Designing a minibinder against a WD40-like beta propeller repeat

A surface that mixes aromatic rings with charges of both signs poses a chemical problem: a binder has to cover the rings without stranding the charged groups away from water. The WD40-like Beta Propeller Repeat protein from Variovorax offers such a site, built from loops and strands and rich in tyrosine, arginine and acidic residues. The structures and outcomes described here are a model's predictions, and none was measured.

Target sequence: MSVRVAPGDGSPLYIGYSGERIASPDGAHTTVWTYETEKPHSDSLNSVTLDGLAIPGAHWGRGHAWSPDSAYFTLESYTDEGSVLRVVRAADRMWTKVASNATTLSFVYPHLRLRGYGRGDDGAEQRFSFTANTKWAPVASA

Starting binder: QPKYEITEADRAELRYQVELGPDYYPEPEREFVRLARKFLDGEITYEELLEAKQRLRATIMEKQRAQQ

The predicted pose of the binder on its target:
Amino acid sequence: MSVRVAPGDGSPLYIGYSGERIASPDGAHTTVWTYETEKPHSDSLNSVTLDGLAIPGAHWGRGHAWSPDSAYFTLESYTDEGSVLRVVRAADRMWTKVASNATTLSFVYPHLRLRGYGRGDDGAEQRFSFTANTKWAPVASA
Amino acid sequence: QPKYEITEADRAELRYQVELGPDYYPEPEREFVRLARKFLDGEITYEELLEAKQRLRATIMEKQRAQQ
Repeated sequence: MSVRVAPGDGSPLYIGYSGERIASPDGAHTTVWTYETEKPHSDSLNSVTLDGLAIPGAHWGRGHAWSPDSAYFTLESYTDEGSVLRVVRAADRMWTKVASNATTLSFVYPHLRLRGYGRGDDGAEQRFSFTANTKWAPVASA
Repeated sequence: QPKYEITEADRAELRYQVELGPDYYPEPEREFVRLARKFLDGEITYEELLEAKQRLRATIMEKQRAQQ
């Protein structure tokens, strides 16, 4: 399976249903997406590894954006509490929750442009900015 | 399979796909997103949309097998 290089401009990727190997823009990191299931009308739900180590949970096969510096990426997870938008710091496997029920429009660390969904009017673009006060937690292993 | 009843969360997911728009998606998913918009606008039924999703899934799986 060939490796697809993520856009260097922070644009999100659609992963789809057939599995993918996504390299960070600098090639130093790889996410591997394995199709698991889908709801009858939804995008795919996948298991994901980062550099060979599992990221726990089920993850939507959409909205995966690497920051141009190749240090961070976005991940939309499907949890018992609904969909959550997370950012993962690749080098040390740390992550933070940015929003519930939102998708990435573009990601250029420390700025994330996102849009909430499920409100009926498709919501306006919102911005999230990472700061020294951002709380990072370890990505738990499976 | 059990009859699936669409929920508000399901409608939200469909709106999300439509808001990303068909140009975000490759074929055959792009056509499904066009149909999702028609469903949300009331032009087709939910059952028609689900039938389109089943055809999409079959097409994707055939392409995957053919690439081996």

The binder was a 68-residue, three-helix protein. Its first helix ran past the target's H41, R62 and Y117, a loop and the second helix met the target's Y14, and the third helix lay along the target's P40, E38 and Y17. Each variant was made from the best design so far, the incumbent, and compared with it. All mutations were in the binder.

1. E19I+E29M. Binder E19 sat near the like-charged target D122, while E29 hydrogen-bonded to target Y14 and touched both it and Y17. Computed binding was essentially unchanged, and the starting design stayed. I19 rested against target R115 and Y117, but M29 kept only a nonpolar contact with Y14. Relief of charge repulsion may have been offset by the lost hydrogen bond.

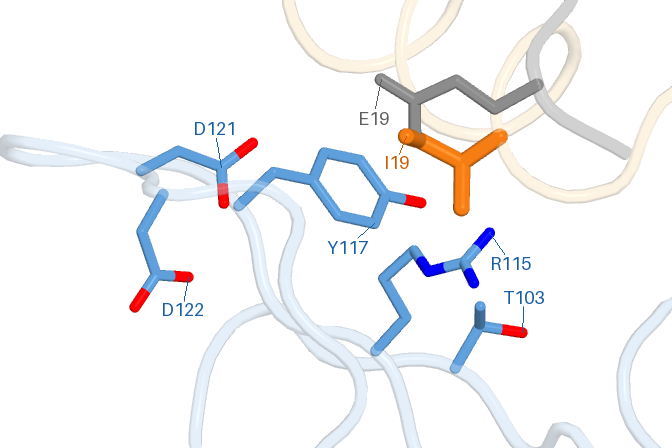
E19I with target R115, Y117 and D122, showing the old side chain in gray, the new one in orange and the target's residues in blue. In every panel, a dashed line is a polar contact in that particular model; the description keeps to bonds found in a majority of the models.

2. E29Q+F32W. E29 was hydrogen-bonded to target Y14, and F32 lay against target H41. The predicted effect was negative. The model could not place this binder reliably, so there were no contacts to explain the result.

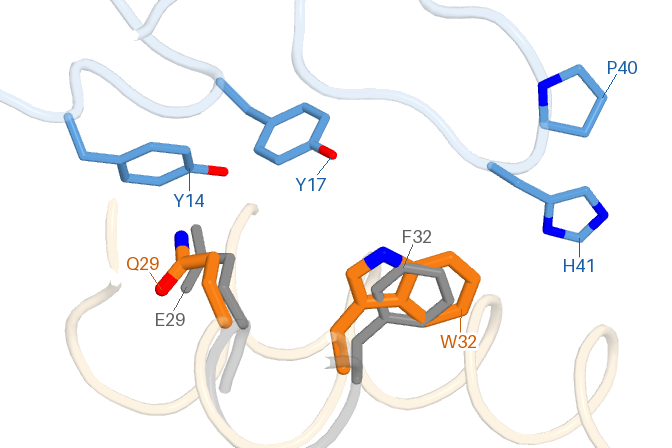
E29Q+F32W with target Y14, Y17, P40 and H41.

3. E19I+L50V. E19 was the acid near target D122, and L50, in the third helix, covered target P40 and H41. This pair was computed to be strongly favorable and became the incumbent. I19 again met target R115 and Y117, while V50 touched only P40. Binder A12 and R15 also gained contacts with target Y117. Trading a repelled charge for a hydrocarbon beside a ring plausibly helped, but E19I had brought no net gain in variant 1, so its partner mutation evidently mattered.

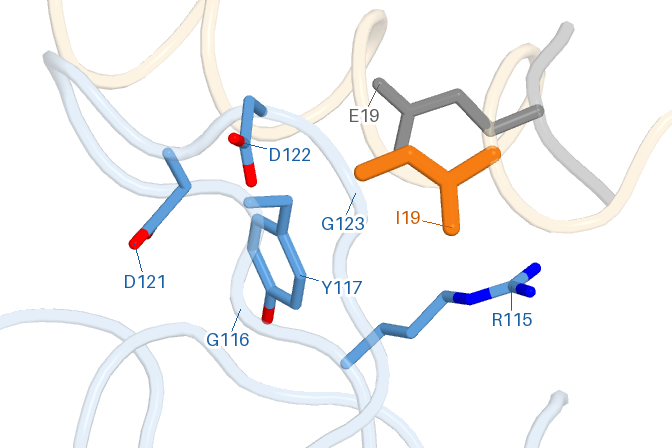
E19I with target R115, Y117, D122 and G123.

4. Y16R+I19A+L20V+V50I. Y16 hydrogen-bonded to target D43 and R62 and leaned on Y117. I19 touched target R115 and Y117, L20 met T103, and V50 met P40. Computed binding went down sharply. R16 put a positive charge beside target R62 and lacked the tyrosine's hydrogen bonds, A19 covered less surface, and I50 shifted to target H41. Repulsion between the arginines was a likely contributor, though the four mutations could not be separated.

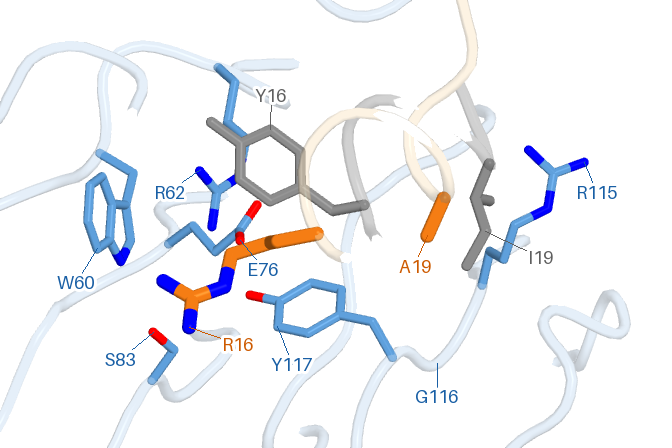
Y16R+I19A with target W60, R62, R115 and Y117.

5. A9Q+D23E. Neither A9 nor D23 had a lasting contact with the target. The mutations were predicted to be helpful, and both were carried forward. Q9 reached target N101 with a hydrogen bond, whereas E23 still had no steady partner. The longer polar side chain at position 9 was the more obvious explanation, but it was not tested alone.

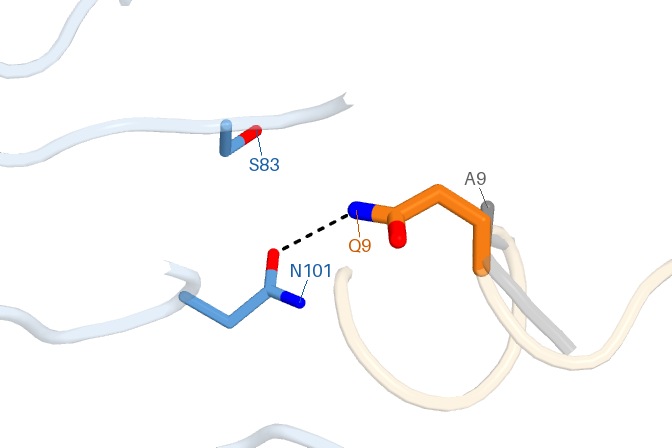
A9Q with target S83 and N101.

6. Y16F+Y25G+R57A+I60E. Both tyrosines hydrogen-bonded to target D43, and Y25 also lay against target Y14. R57 formed a salt bridge with target E38 and, like I60, touched target Y17. The variant was predicted to destabilize the complex severely, and no trustworthy binding arrangement emerged. Stripping away so many polar and nonpolar contacts at once may simply have left too little to hold it.

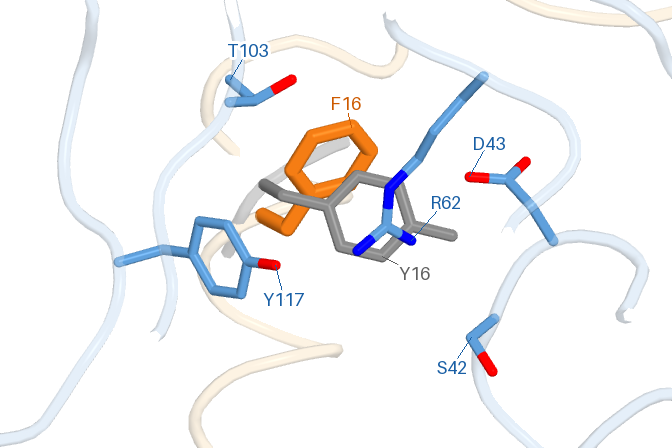
Y16F with target D43, R62, T103 and Y117.

7. Y24A+K53R. Y24 lay along target P12, L13 and Y14 and hydrogen-bonded to the target backbone. K53 paired with target E38, touched Y17 and bonded to the backbone of K39 and S42. The combination was computed to be unfavorable. A24 only grazed target Y14. R53 gave up the salt bridge for hydrogen bonds to target Y17 and the backbone of P40 and S42, and binder Y16 and E29 lost hydrogen bonds. In this setting, the new contacts apparently did not repay the losses.

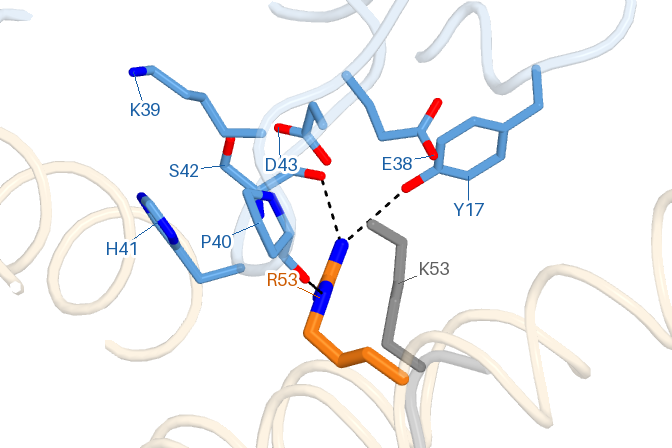
K53R with target Y17, E38, P40, H41 and S42.

8. D41N+K53R. Binder D41, in the second helix, had no regular target contact, and K53 held its salt bridge to target E38. The predicted effect was strongly negative. N41 stayed out of the interface, while R53 again turned to the target's P40 to S42 loop, this time without bonding to Y17. The contacts did not account well for so large a drop.

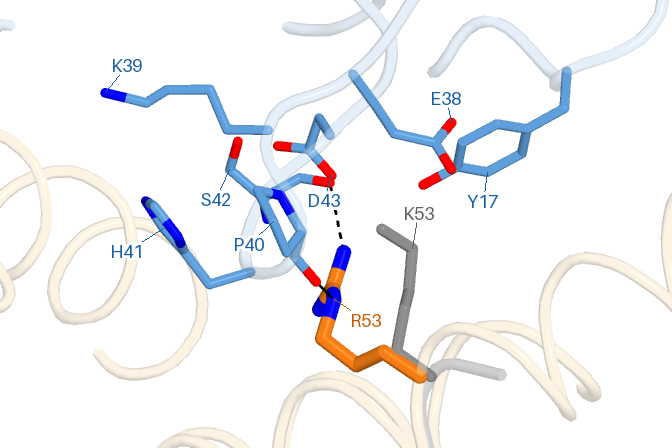
K53R with target Y17, E38, P40, H41 and S42.

9. L20V+Y24A+R30Q+K53R. L20 touched target T103, and R30 had no steady partner. Y24 lay along target P12 to Y14, and K53 paired with target E38. Computed binding went up, and all four mutations entered the incumbent. V20 and A24 made only faint contact and Q30 none, while R53 bonded to target Y17 and the loop backbone. As in variant 7, binder Q9 gained a hydrogen bond to target S83 and D10 to target H41. The two variants differed only by L20V+R30Q, so that addition reversed the outcome, for reasons the contacts left unclear.

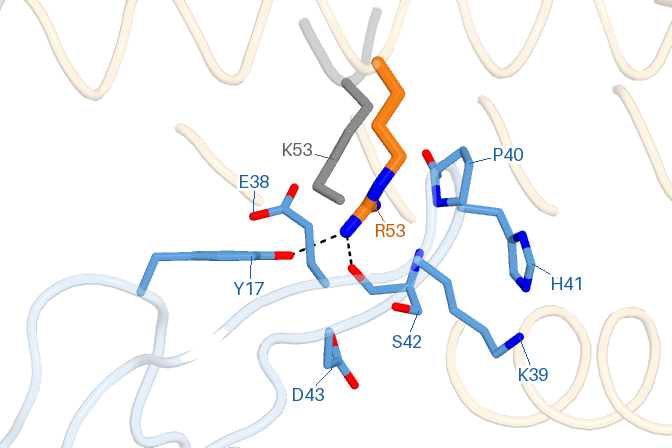
K53R with target Y17, E38, P40, H41 and S42.

10. I19A+F32Q+V50I+R53K. I19 covered target R115, Y117 and G123, F32 now met target Y17, and V50 met P40. R53 bonded to target Y17 and the backbone of P40 and S42. These mutations were predicted to be harmful. A19 retained only its backbone hydrogen bond to target R115, Q32 left Y17, and K53 engaged only H41. I50 added contact with target H41, but probably too little to replace the coverage lost around the two tyrosines.

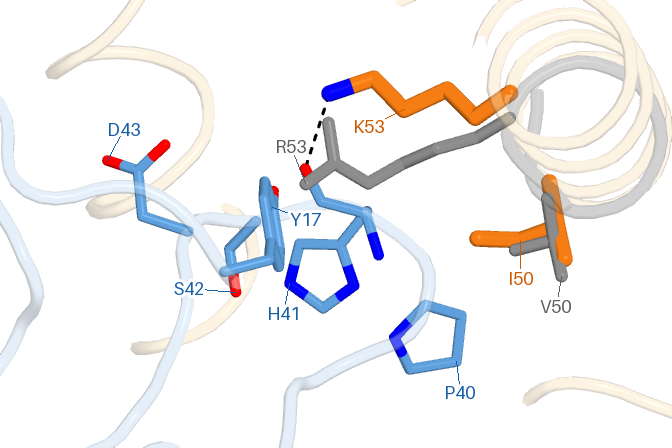
R53K+V50I with target Y17, P40, H41 and S42.

11. E8D+L14E+Y16H+Q17Y. E8 touched target R119, L14 rested on H41, Y16 lay among R62, T103 and Y117, and Q17 bonded to the backbone of H41. Computed binding fell steeply. D8 formed a salt bridge with target R119, H16 kept the same neighbors, and the new tyrosine bonded to the backbone of target S42 and D43. However, E14 scarcely reached target H41, and binder Y46 lost it altogether. Uncovering that histidine may have outweighed the added polar contacts.

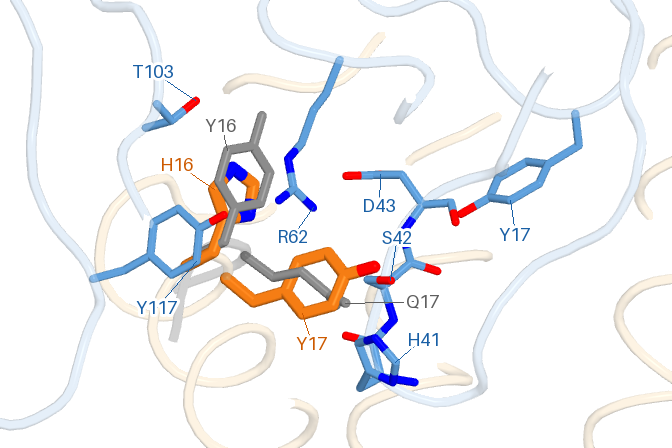
Y16H+Q17Y with target H41, S42, D43, R62 and Y117.

12. Y25L+R57L. Y25 lay against target Y14 and hydrogen-bonded to D43, while R57 touched target Y17 and paired with E38. The predicted effect was negative. Both leucines kept contact with the target's tyrosines, but neither could supply a polar partner for its acids. That suggested these positions needed more than nonpolar bulk.

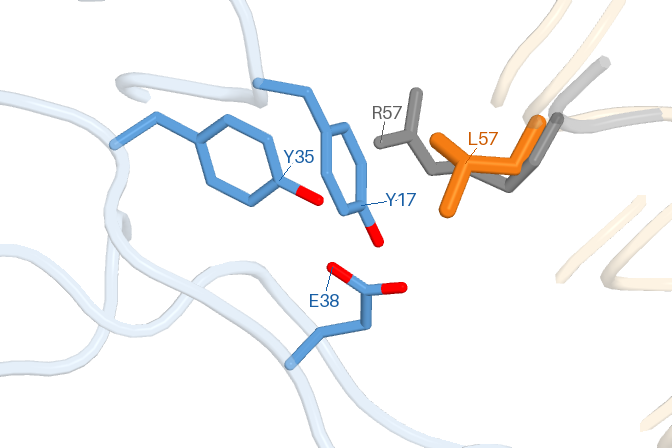
R57L with target Y17, Y35 and E38.

13. E8L+I19M. E8 lay against target R119, and I19 touched target R115, Y117 and G123, with a backbone hydrogen bond to R115. The pair was computed to be highly unfavorable. L8 hardly met target R119, and M19 lost both G123 and the backbone bond. A flexible methionine may have seated less well than branched isoleucine, and removing an acid beside an arginine could have added to the cost.

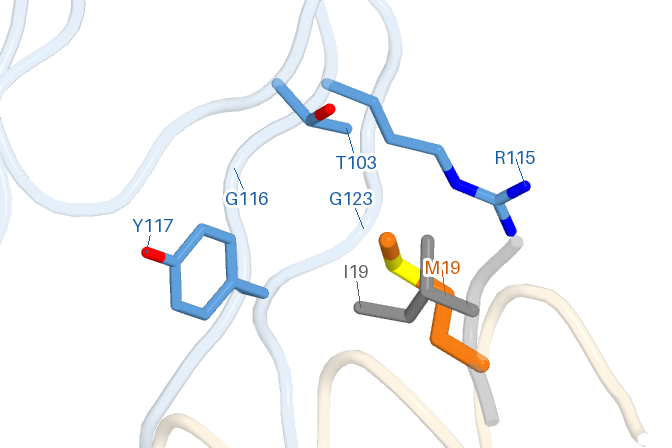
I19M with target R115, Y117 and G123.

14. E13W+E29D. E13 formed a salt bridge with target R62, hydrogen-bonded to S83 and touched W60. E29 lay against target Y14. The model predicted a large destabilization of the complex. D29 gained a hydrogen bond to target Y14, but W13 touched only S42, and binder Q9 and D10 lost polar contacts. A bulky neutral ring probably could not replace the charge and disturbed its neighbors on the first helix.

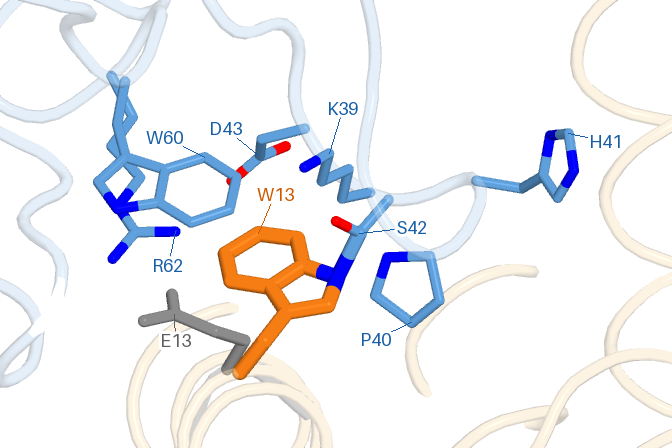
E13W with target S42, W60 and R62.

15. A12N+R57V. A12 sat against target Y117, and R57 touched target Y17 and paired with E38. Computed binding went down. N12 added contact with target N101 and the backbone of R119, but binder Q9 and R15 lost their earlier hydrogen bonds. V57 touched target E38 without balancing its charge. Crowding at position 12, the missing salt bridge, or both could have been responsible.

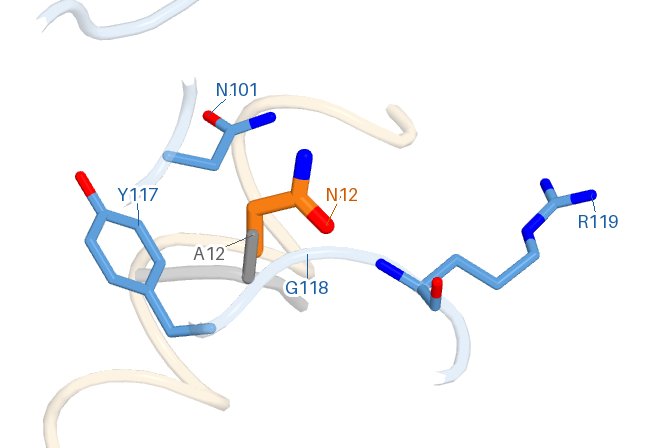
A12N with target N101, Y117 and R119.

16. Q17F+E29I. Q17 hydrogen-bonded to the backbone of target H41, and E29 touched target Y14. The variant was predicted to be harmful. F17 rested against target S42 and D43 without a hydrogen bond, I29 stayed on Y14, and binder R53 lost part of its hold on the loop. This polar stretch may have suited a compact amide better than a ring.

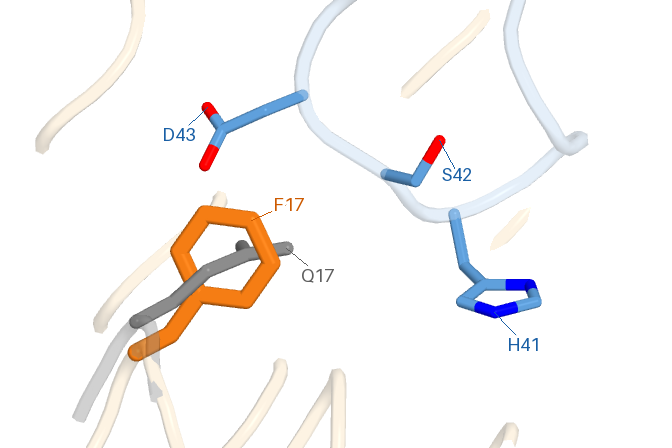
Q17F with target H41, S42 and D43.

17. D10Q+Y16F+A24P+E29Q. D10 paired with target K39 and hydrogen-bonded to H41, and Y16 lay among target R62, T103 and Y117. A24 brushed target Y14, which E29 also touched. The predicted effect was very negative, and the binder's position was too uncertain to read contacts from. Y16F and E29Q had each appeared in an earlier variant with the same uncertainty, but neither was ever tested alone.

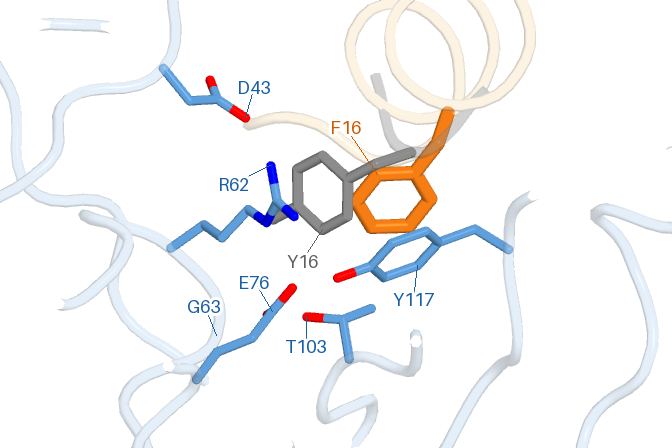
Y16F with target D43, R62, E76, T103 and Y117.

18. V50H+Q64Y. V50 rested on target P40, and Q64 hydrogen-bonded to target S18. Together the mutations were computed to be unfavorable. H50 made only glancing contact with target P40 and H41, and Y64 touched S18 without bonding to it. Binder D10 and Q17 also lost their polar links to the target's K39 and H41, hinting that the larger residue at position 50 had unsettled the fit around that loop.

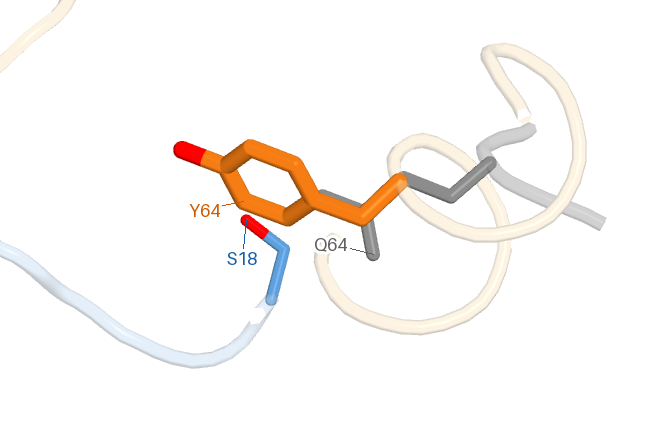
Q64Y with target S18.

The best design was variant 9, which carried A9Q+E19I+L20V+D23E+Y24A+R30Q+L50V+K53R relative to the start. Its computed binding was far better than the starting design's, and the model was confident in its interface.

Final binder: QPKYEITEQDRAELRYQVIVGPEAYPEPEQEFVRLARKFLDGEITYEELVEARQRLRATIMEKQRAQQ

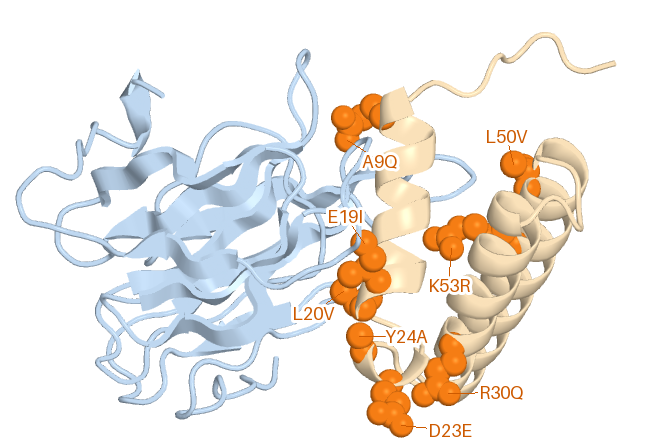
The final complex, with the target in pale blue, the binder in pale orange and the side chains that differ from the start as orange spheres.

The predictions favored a binder that gripped the target's K39 to D43 loop from several sides. That meant an acid at binder position 10 for target K39 and H41, leucine at 14 and tyrosine at 46 against H41, a compact amide at 17 for the loop backbone, and a small branched hydrocarbon at 50 on P40. Arginine at 53 fitted here too, but came out ahead only in variant 9's combination.

Elsewhere, the model favored glutamine at 9 for target S83 and N101, glutamate at 13 for R62, and alanine at 12, tyrosine at 16 and isoleucine at 19 around Y117. It also preferred tyrosine at 25 for target Y14 and D43, phenylalanine at 32 on Y17, and arginine at 57 for E38.

The predictions argued against like charges beside target R62 or D122, bulky rings at binder positions 13, 17 and 50, and nonpolar replacements for the partners of the target's acids. Because every variant combined mutations, these preferences were better supported as combinations than as rules for single positions.